The starting design is an antibody Fv modelled against a mostly helical face of an HPt domain-containing protein from Gammaproteobacteria.

Starting design: VH: EVQLVQSGAEVKKPGESLKISCKGSGYTSTSYLIGWVRQMPGKGLEWMGIIYPGSSSKRYSPSFQGQVTISADKSITTAYLQWSSLKASDTAMYYCARAPDILLFIFDYWGQGTLVTVSS VL: DIVMTQTPLSSPVTLGQPASISCRSSQSVLGLFGDTSLSWLQQRPGQPPRLLIYKASNRASGVPDRFSGSGAGTDFTLKISRVEAEDVGVYYCMQNGPTTVTFGGGTKVEIK

Target: MSENNVLSATTFISKRLEMKDRDGINWLIDLFINELPNYQTDLQQALTAGDGEALFLAAHKFKGSCSNLGAVSMVALCKRLEVLGRASDLEPAAIVMKNELLKEITLLKEALEQEKQQELI

Residues are numbered sequentially along each chain. Binder residues are marked heavy or light, and all others are the target's. All structures and outcomes here are computed rather than measured.

CDR-H3 sits at the centre, with heavy Leu103 against the target's Leu28, Phe32 and Leu69. CDR-H2 reaches Asp21, Trp27, Leu31 and Glu35, while CDR-H1 hydrogen-bonds to Glu35 and Lys61. The light chain covers Lys15, Met19 and the area around Leu69.

## Design 1: heavy R59V, light T99W

Heavy Arg59 forms a salt bridge with Asp21 and rests on Trp27, while light Thr99 touches Met19, Gly24 and Leu28. Will heavy R59V with light T99W let the modelled binder engage the target more strongly?

Result: No, it is predicted to engage far less strongly, and the starting design stays. No reliable pose emerges. Losing the salt bridge or crowding a bulky indole against the helix could each be responsible.

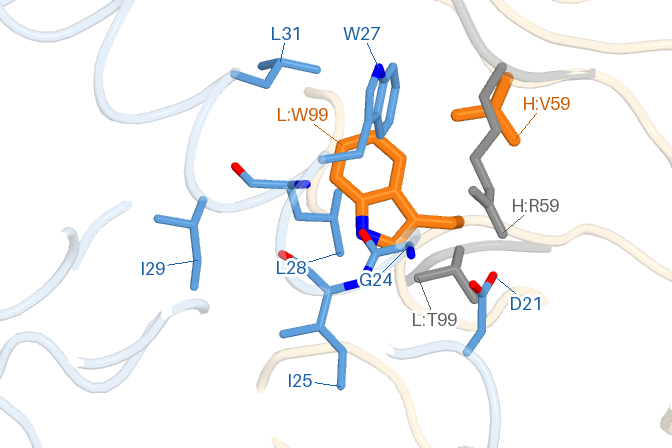
Heavy R59V and light T99W laid onto the earlier pose near Asp21, Gly24, Trp27 and Leu28, with old side chains gray, new ones orange and target residues blue. Each close-up shows one of several predicted models, with close polar atoms joined by dashes; only those that persist from model to model count as bonds in the text.

## Design 2: heavy S31R, light G97F

Heavy Ser31 hydrogen-bonds to Glu35, and light Gly97 has no lasting contact. Do heavy S31R and light G97F make this a weaker predicted binder?

Result: No, a stronger one in the model, and both changes carry forward. Heavy Arg31 forms salt bridges with Glu35 and Asp42 and touches Asn38, despite the nearby positive Lys61. Light Phe97 lies against Lys15, Glu18 and Met19. Charge pairing, added burial or both may help.

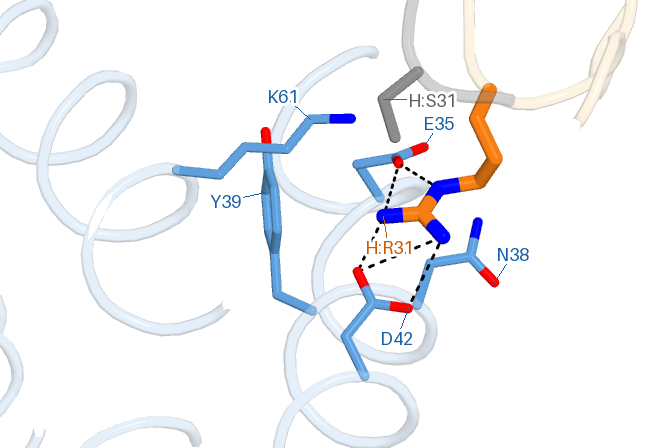
Heavy S31R beside Glu35, Asn38, Asp42 and Lys61.

## Design 3: heavy R31A

Heavy Arg31 pairs with Glu35 and Asp42. Does heavy R31A improve or worsen predicted binding?

Result: It worsens predicted binding, so the arginine stays. Heavy Ala31 only grazes Lys61, and light Phe97 loses contact with Lys15. This suggests that a long, positive side chain reaching the acidic patch contributes in its own right.

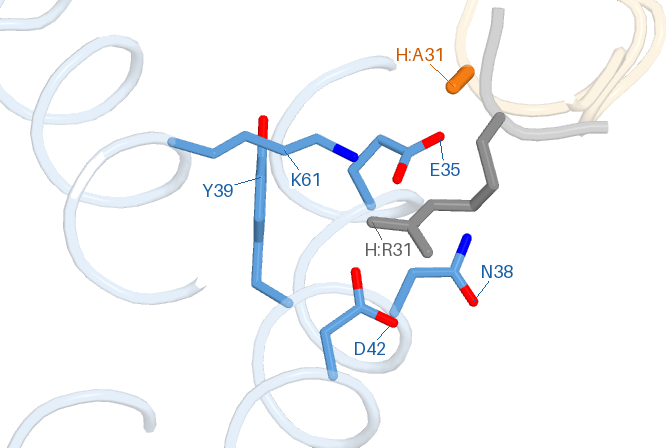
Heavy R31A near Glu35, Asp42 and Lys61.

## Design 4: light P98G

Light Pro98 only brushes Leu28 in the best design so far. Will light P98G let the modelled binder engage more strongly?

Result: No, it is expected to engage about as strongly, and the proline stays. Light Gly98 just reaches Met19. Neither residue appears to add much to the interface.

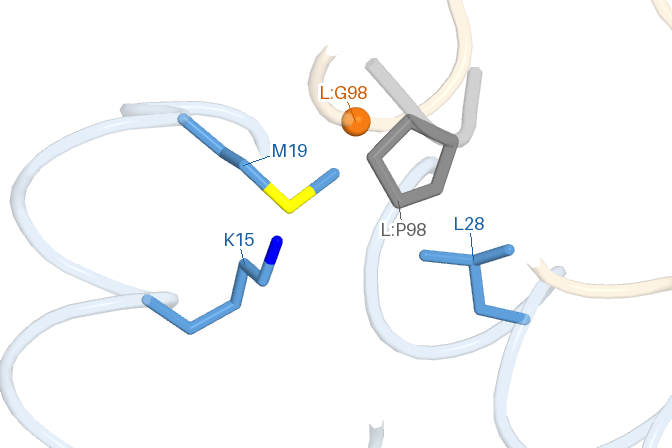
Light P98G near Lys15, Met19 and Leu28.

## Design 5: light L32I

Light Leu32 rests against Thr11 and Lys15. Does light L32I make this a weaker predicted binder?

Result: No, predicted binding is essentially unchanged, and the leucine stays. Light Ile32 skims Ser8, Thr10, Ser67, Gly70 and Val72, while light Thr99 gains a hydrogen bond to Asp21. The different neighbours suggest that CDR-L1 can settle in several ways.

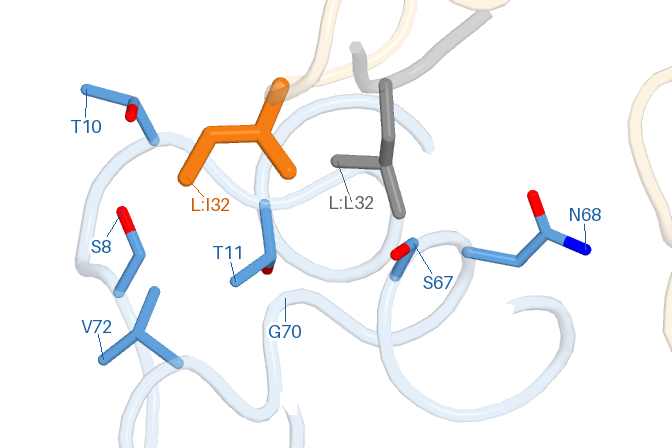
Light L32I near Ser8, Thr10, Thr11, Ser67 and Val72.

## Design 6: heavy S55F

Heavy Ser55, in CDR-H2, makes no consistent contact. Does heavy S55F improve or worsen computed binding?

Result: It improves computed binding and carries forward. Heavy Phe55 lies on Leu31, Asn34 and Glu35. The ring probably covers helix surface that serine is too short to reach, including the nonpolar side chain of Leu31.

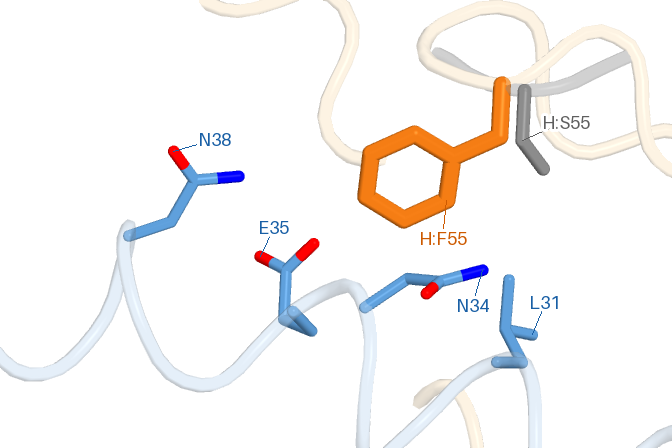
Heavy S55F beside Leu31, Asn34 and Glu35.

## Design 7: heavy R31T, light L32W

Heavy Arg31 bridges to Glu35 and Asp42, while light Leu32 now only grazes Phe12, Met19 and Ile25. Will heavy R31T with light L32W let the modelled binder engage more strongly?

Result: No, it is predicted to engage far less strongly, and both changes are dropped. Heavy Thr31 touches Glu35 but cannot form salt bridges, and light Trp32 meets Met19, Ile25 and Leu28. Heavy Phe55 loses Glu35 and heavy Ile102 loses Phe32. The missing charge probably hurts, as with alanine, though the tryptophan may add to the cost.

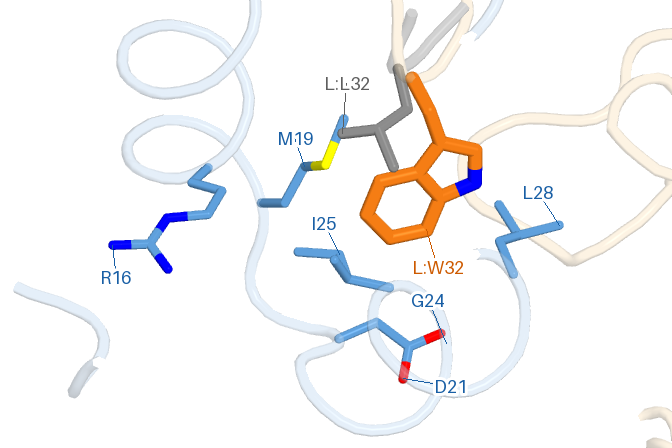
Light L32W near Met19, Ile25 and Leu28.

## Design 8: light L32D, light T99I

Light Leu32 brushes Phe12, Met19 and Ile25, and light Thr99 sits on Gly24 and Leu28. Do light L32D and T99I make this a weaker predicted binder?

Result: No, predicted binding is about the same, and neither is kept. Light Asp32 hydrogen-bonds to Thr11, light Ile99 adds Trp27, and light Phe33 reaches Val75. However, heavy Asp101 and light Phe33 lose Asn68, and light Phe97 loses Met19. Gains and losses may cancel.

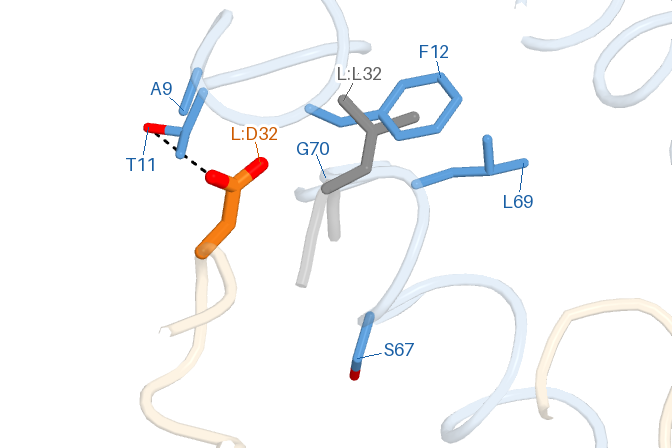
Light L32D near Thr11, Phe12 and Leu69, with the old binder laid onto the new pose.

## Design 9: heavy Y52D, heavy I102L

Heavy Tyr52 lies on Leu31 and Glu35, hydrogen-bonding to the latter. Heavy Ile102 touches Leu31, Phe32 and Glu35. Do heavy Y52D and I102L improve or worsen predicted binding?

Result: They greatly worsen it in the model and are discarded. Heavy Asp52 keeps only Leu31, and heavy Leu102 only Glu35. Heavy Arg31 loses its bridge to Glu35, and heavy Phe55 leaves Leu31 and Glu35, although heavy Leu33 and heavy Ile50 pick up Leu31 and Trp27 respectively. Repulsion between the aspartate and Glu35 is plausible, but the leucine's different branching may also matter.

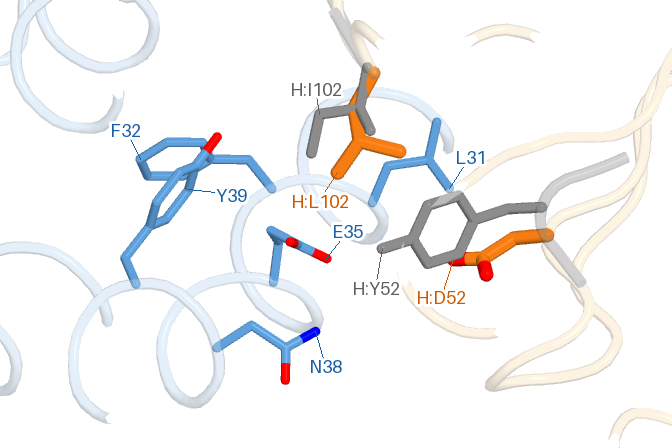
Heavy Y52D and I102L beside Leu31, Phe32 and Glu35.

## Design 10: heavy F55K, heavy R59I

Heavy Phe55 covers Leu31, Asn34 and Glu35, while heavy Arg59 pairs with Asp21 and leans on Trp27. Will heavy F55K with R59I let the modelled binder engage more strongly?

Result: No, it is expected to engage far less strongly, and neither change is kept. The pose is too uncertain to assign contacts. Both designs that replace heavy Arg59 lack a reliable pose, which suggests an anchoring role, though neither changes it alone.

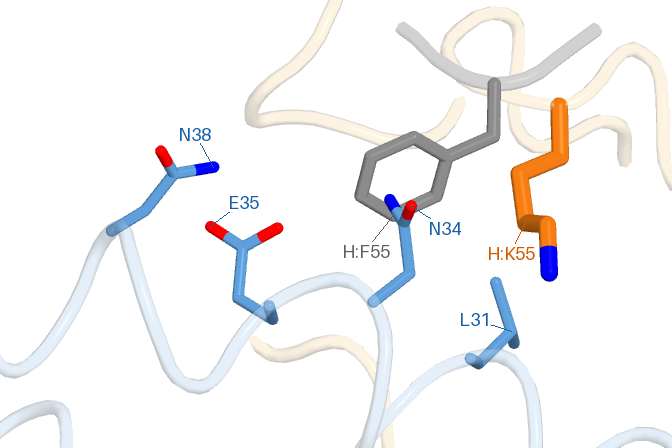
Heavy F55K near Leu31, Asn34 and Glu35.

## Design 11: heavy L103I, heavy F105W

Heavy Leu103 nestles among Leu28, Phe32, Ser65, Asn68 and Leu69, and heavy Phe105 meets Trp27. Do heavy L103I and F105W make this a weaker predicted binder?

Result: No, a stronger one in the model, and both carry forward. The new residues keep the same partners, while heavy Asp101 gains packing and a hydrogen bond with Ser65. A broader ring against Trp27 or a subtly reseated loop could explain the gain, but neither change can be credited alone.

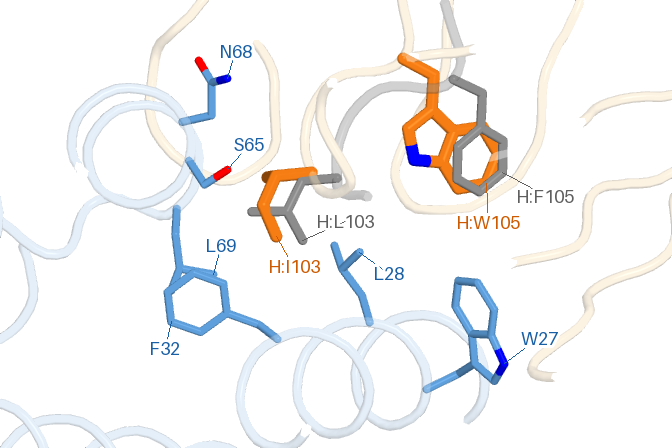
Heavy L103I and F105W beside Trp27, Leu28, Phe32, Ser65 and Leu69.

## Design 12: heavy W105S

Heavy Trp105 lies against Trp27. Does heavy W105S improve or worsen computed binding?

Result: It sharply worsens computed binding, so the tryptophan stays. Heavy Ser105 holds no lasting contact, and heavy Asp101 loses its packing against Ser65 and its hydrogen bond to Asn68. Heavy Ser57 trades packing against Trp27 for a hydrogen bond. A large ring here probably both covers Trp27 and steadies CDR-H3.

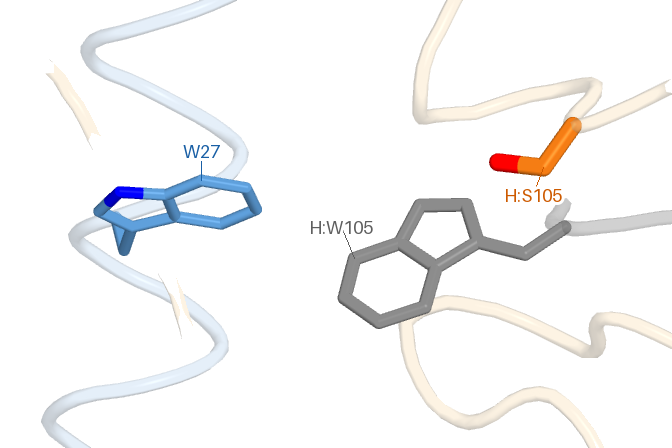
Heavy W105S beside Trp27.

## Design 13: light F33T

Light Phe33 touches Phe12, Asn68, Leu69 and Gly70. Will light F33T let the modelled binder engage more strongly?

Result: No, it is predicted to engage about as strongly, and the phenylalanine stays. Light Thr33 merely grazes Ser67. The contacts do not explain why losing this packing costs so little.

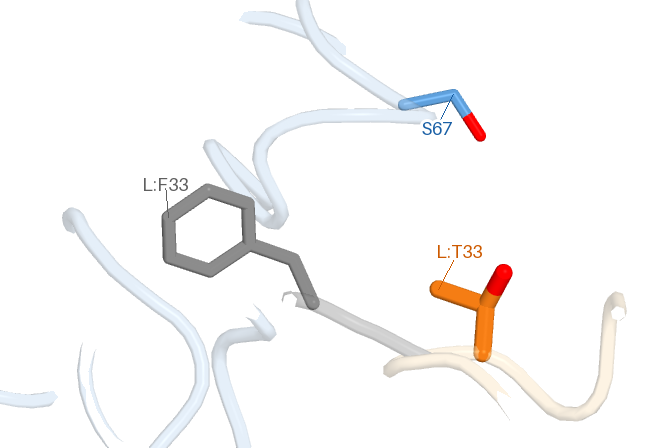
Light F33T near Ser67, with the old binder laid onto the new pose.

## Design 14: light K55N

Light Lys55, in CDR-L2, just reaches Asn68. Does light K55N make this a weaker predicted binder?

Result: No, predicted binding is essentially unchanged, and the lysine stays. Light Asn55 makes no consistent contact, and light Thr99 loses a contact with Trp27. The position seems too peripheral for its charge to count.

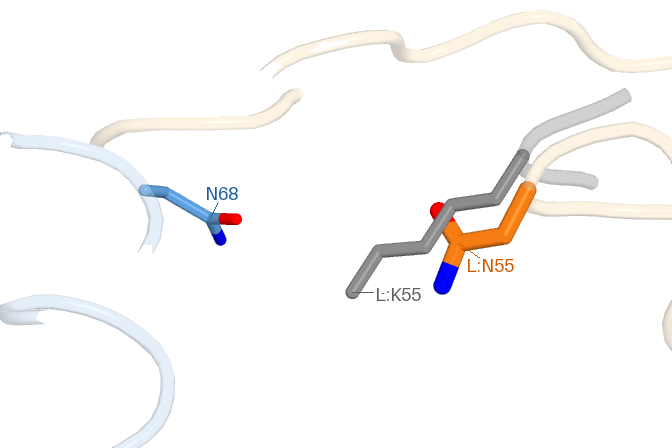
Light K55N near Asn68.

## Design 15: heavy L104S

Heavy Leu104 rests on Asn68. Does heavy L104S improve or worsen computed binding?

Result: Neither; it looks neutral in the model and is not kept. Heavy Ser104 only brushes Asn68, and light Thr99 again loses Trp27. Leucine probably gains little from lying against a polar amide.

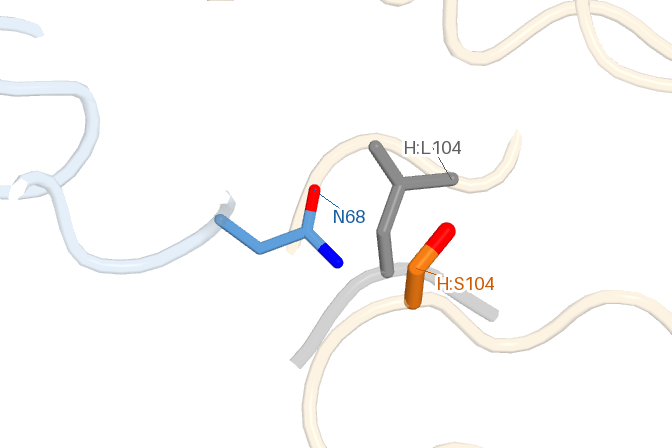
Heavy L104S beside Asn68.

## Design 16: heavy S57E, heavy I102F

Heavy Ser57 touches Trp27, and heavy Ile102 fits against Leu31, Phe32 and Glu35. Will heavy S57E with I102F let the modelled binder engage more strongly?

Result: No, it is expected to engage less strongly, and both are dropped. Heavy Glu57 hydrogen-bonds to Trp27 and adds Leu31, heavy Phe102 keeps the same partners, and the light Leu30 backbone bonds to Lys15. Yet heavy Ile103 loses Phe32, heavy Asp101 loses packing against Ser65, and heavy Lys58 loses its backbone hydrogen bond to Trp27. Either larger side chain may displace its neighbours.

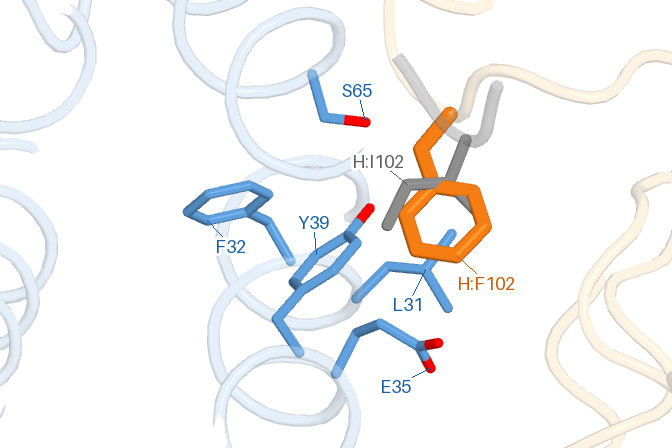
Heavy I102F near Leu31, Phe32, Glu35 and Ser65.

## Design 17: light L32I, light F33L

Light Leu32 now rests on Lys15, and light Phe33 on Phe12, Asn68, Leu69 and Gly70. Do light L32I and F33L make this a weaker predicted binder?

Result: No, predicted binding is about the same, and neither is kept. Light Ile32 meets Phe12, and light Leu33 retains only Gly70. Again, these CDR-L1 positions appear tolerant.

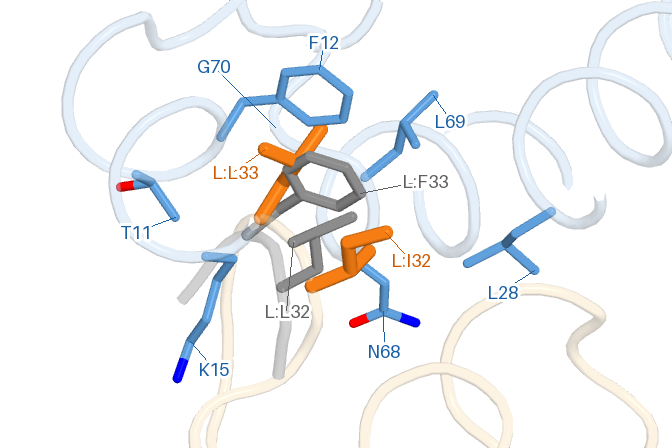
Light L32I and F33L near Phe12, Lys15, Leu69 and Gly70.

## The final design and its lessons

Design 11 is the best overall, with far better predicted binding than the start. It carries heavy S31R, S55F, L103I and F105W, plus light G97F.

Final sequence: VH: EVQLVQSGAEVKKPGESLKISCKGSGYTSTRYLIGWVRQMPGKGLEWMGIIYPGFSSKRYSPSFQGQVTISADKSITTAYLQWSSLKASDTAMYYCARAPDIILWIFDYWGQGTLVTVSS VL: DIVMTQTPLSSPVTLGQPASISCRSSQSVLGLFGDTSLSWLQQRPGQPPRLLIYKASNRASGVPDRFSGSGAGTDFTLKISRVEAEDVGVYYCMQNFPTTVTFGGGTKVEIK

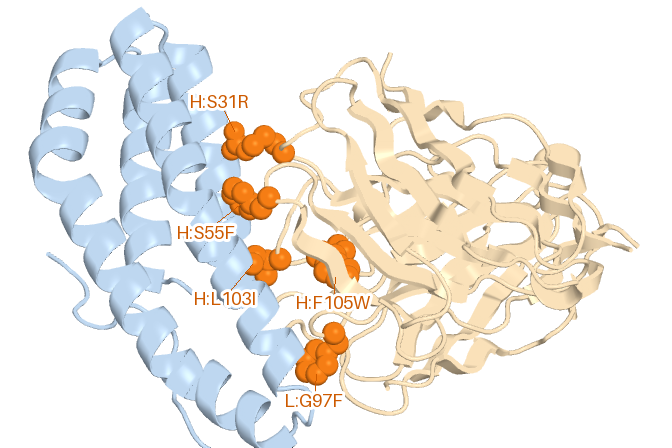
The whole final complex, with the target pale blue, the binder pale orange and side chains that differ from the start as orange spheres.

The predictions favor an interface carried mainly by the heavy chain, along the target helix that bears Trp27, Leu31 and Glu35. Single changes support a long, positive side chain at heavy 31 for Glu35 and Asp42, an aromatic ring at heavy 55 over Leu31, and a large aromatic at heavy 105 against Trp27.

With less certainty, paired changes favor arginine at heavy 59 for Asp21, tyrosine at heavy 52 for Glu35, and branched aliphatic residues at heavy 102 and 103 against Phe32 and the surrounding leucines. Light Phe97 may add useful cover on Lys15 and Met19. Heavy 104 and light 32, 33, 55 and 98 tolerate the single changes tried, without predicted gain.

The models argue against removing the arginines at heavy 31 and 59 or putting a small polar residue at heavy 105. They also suggest avoiding an acid at heavy 52 near Glu35, and caution with bulky rings at heavy 102, light 32 and light 99, although each of these is tested only alongside another change.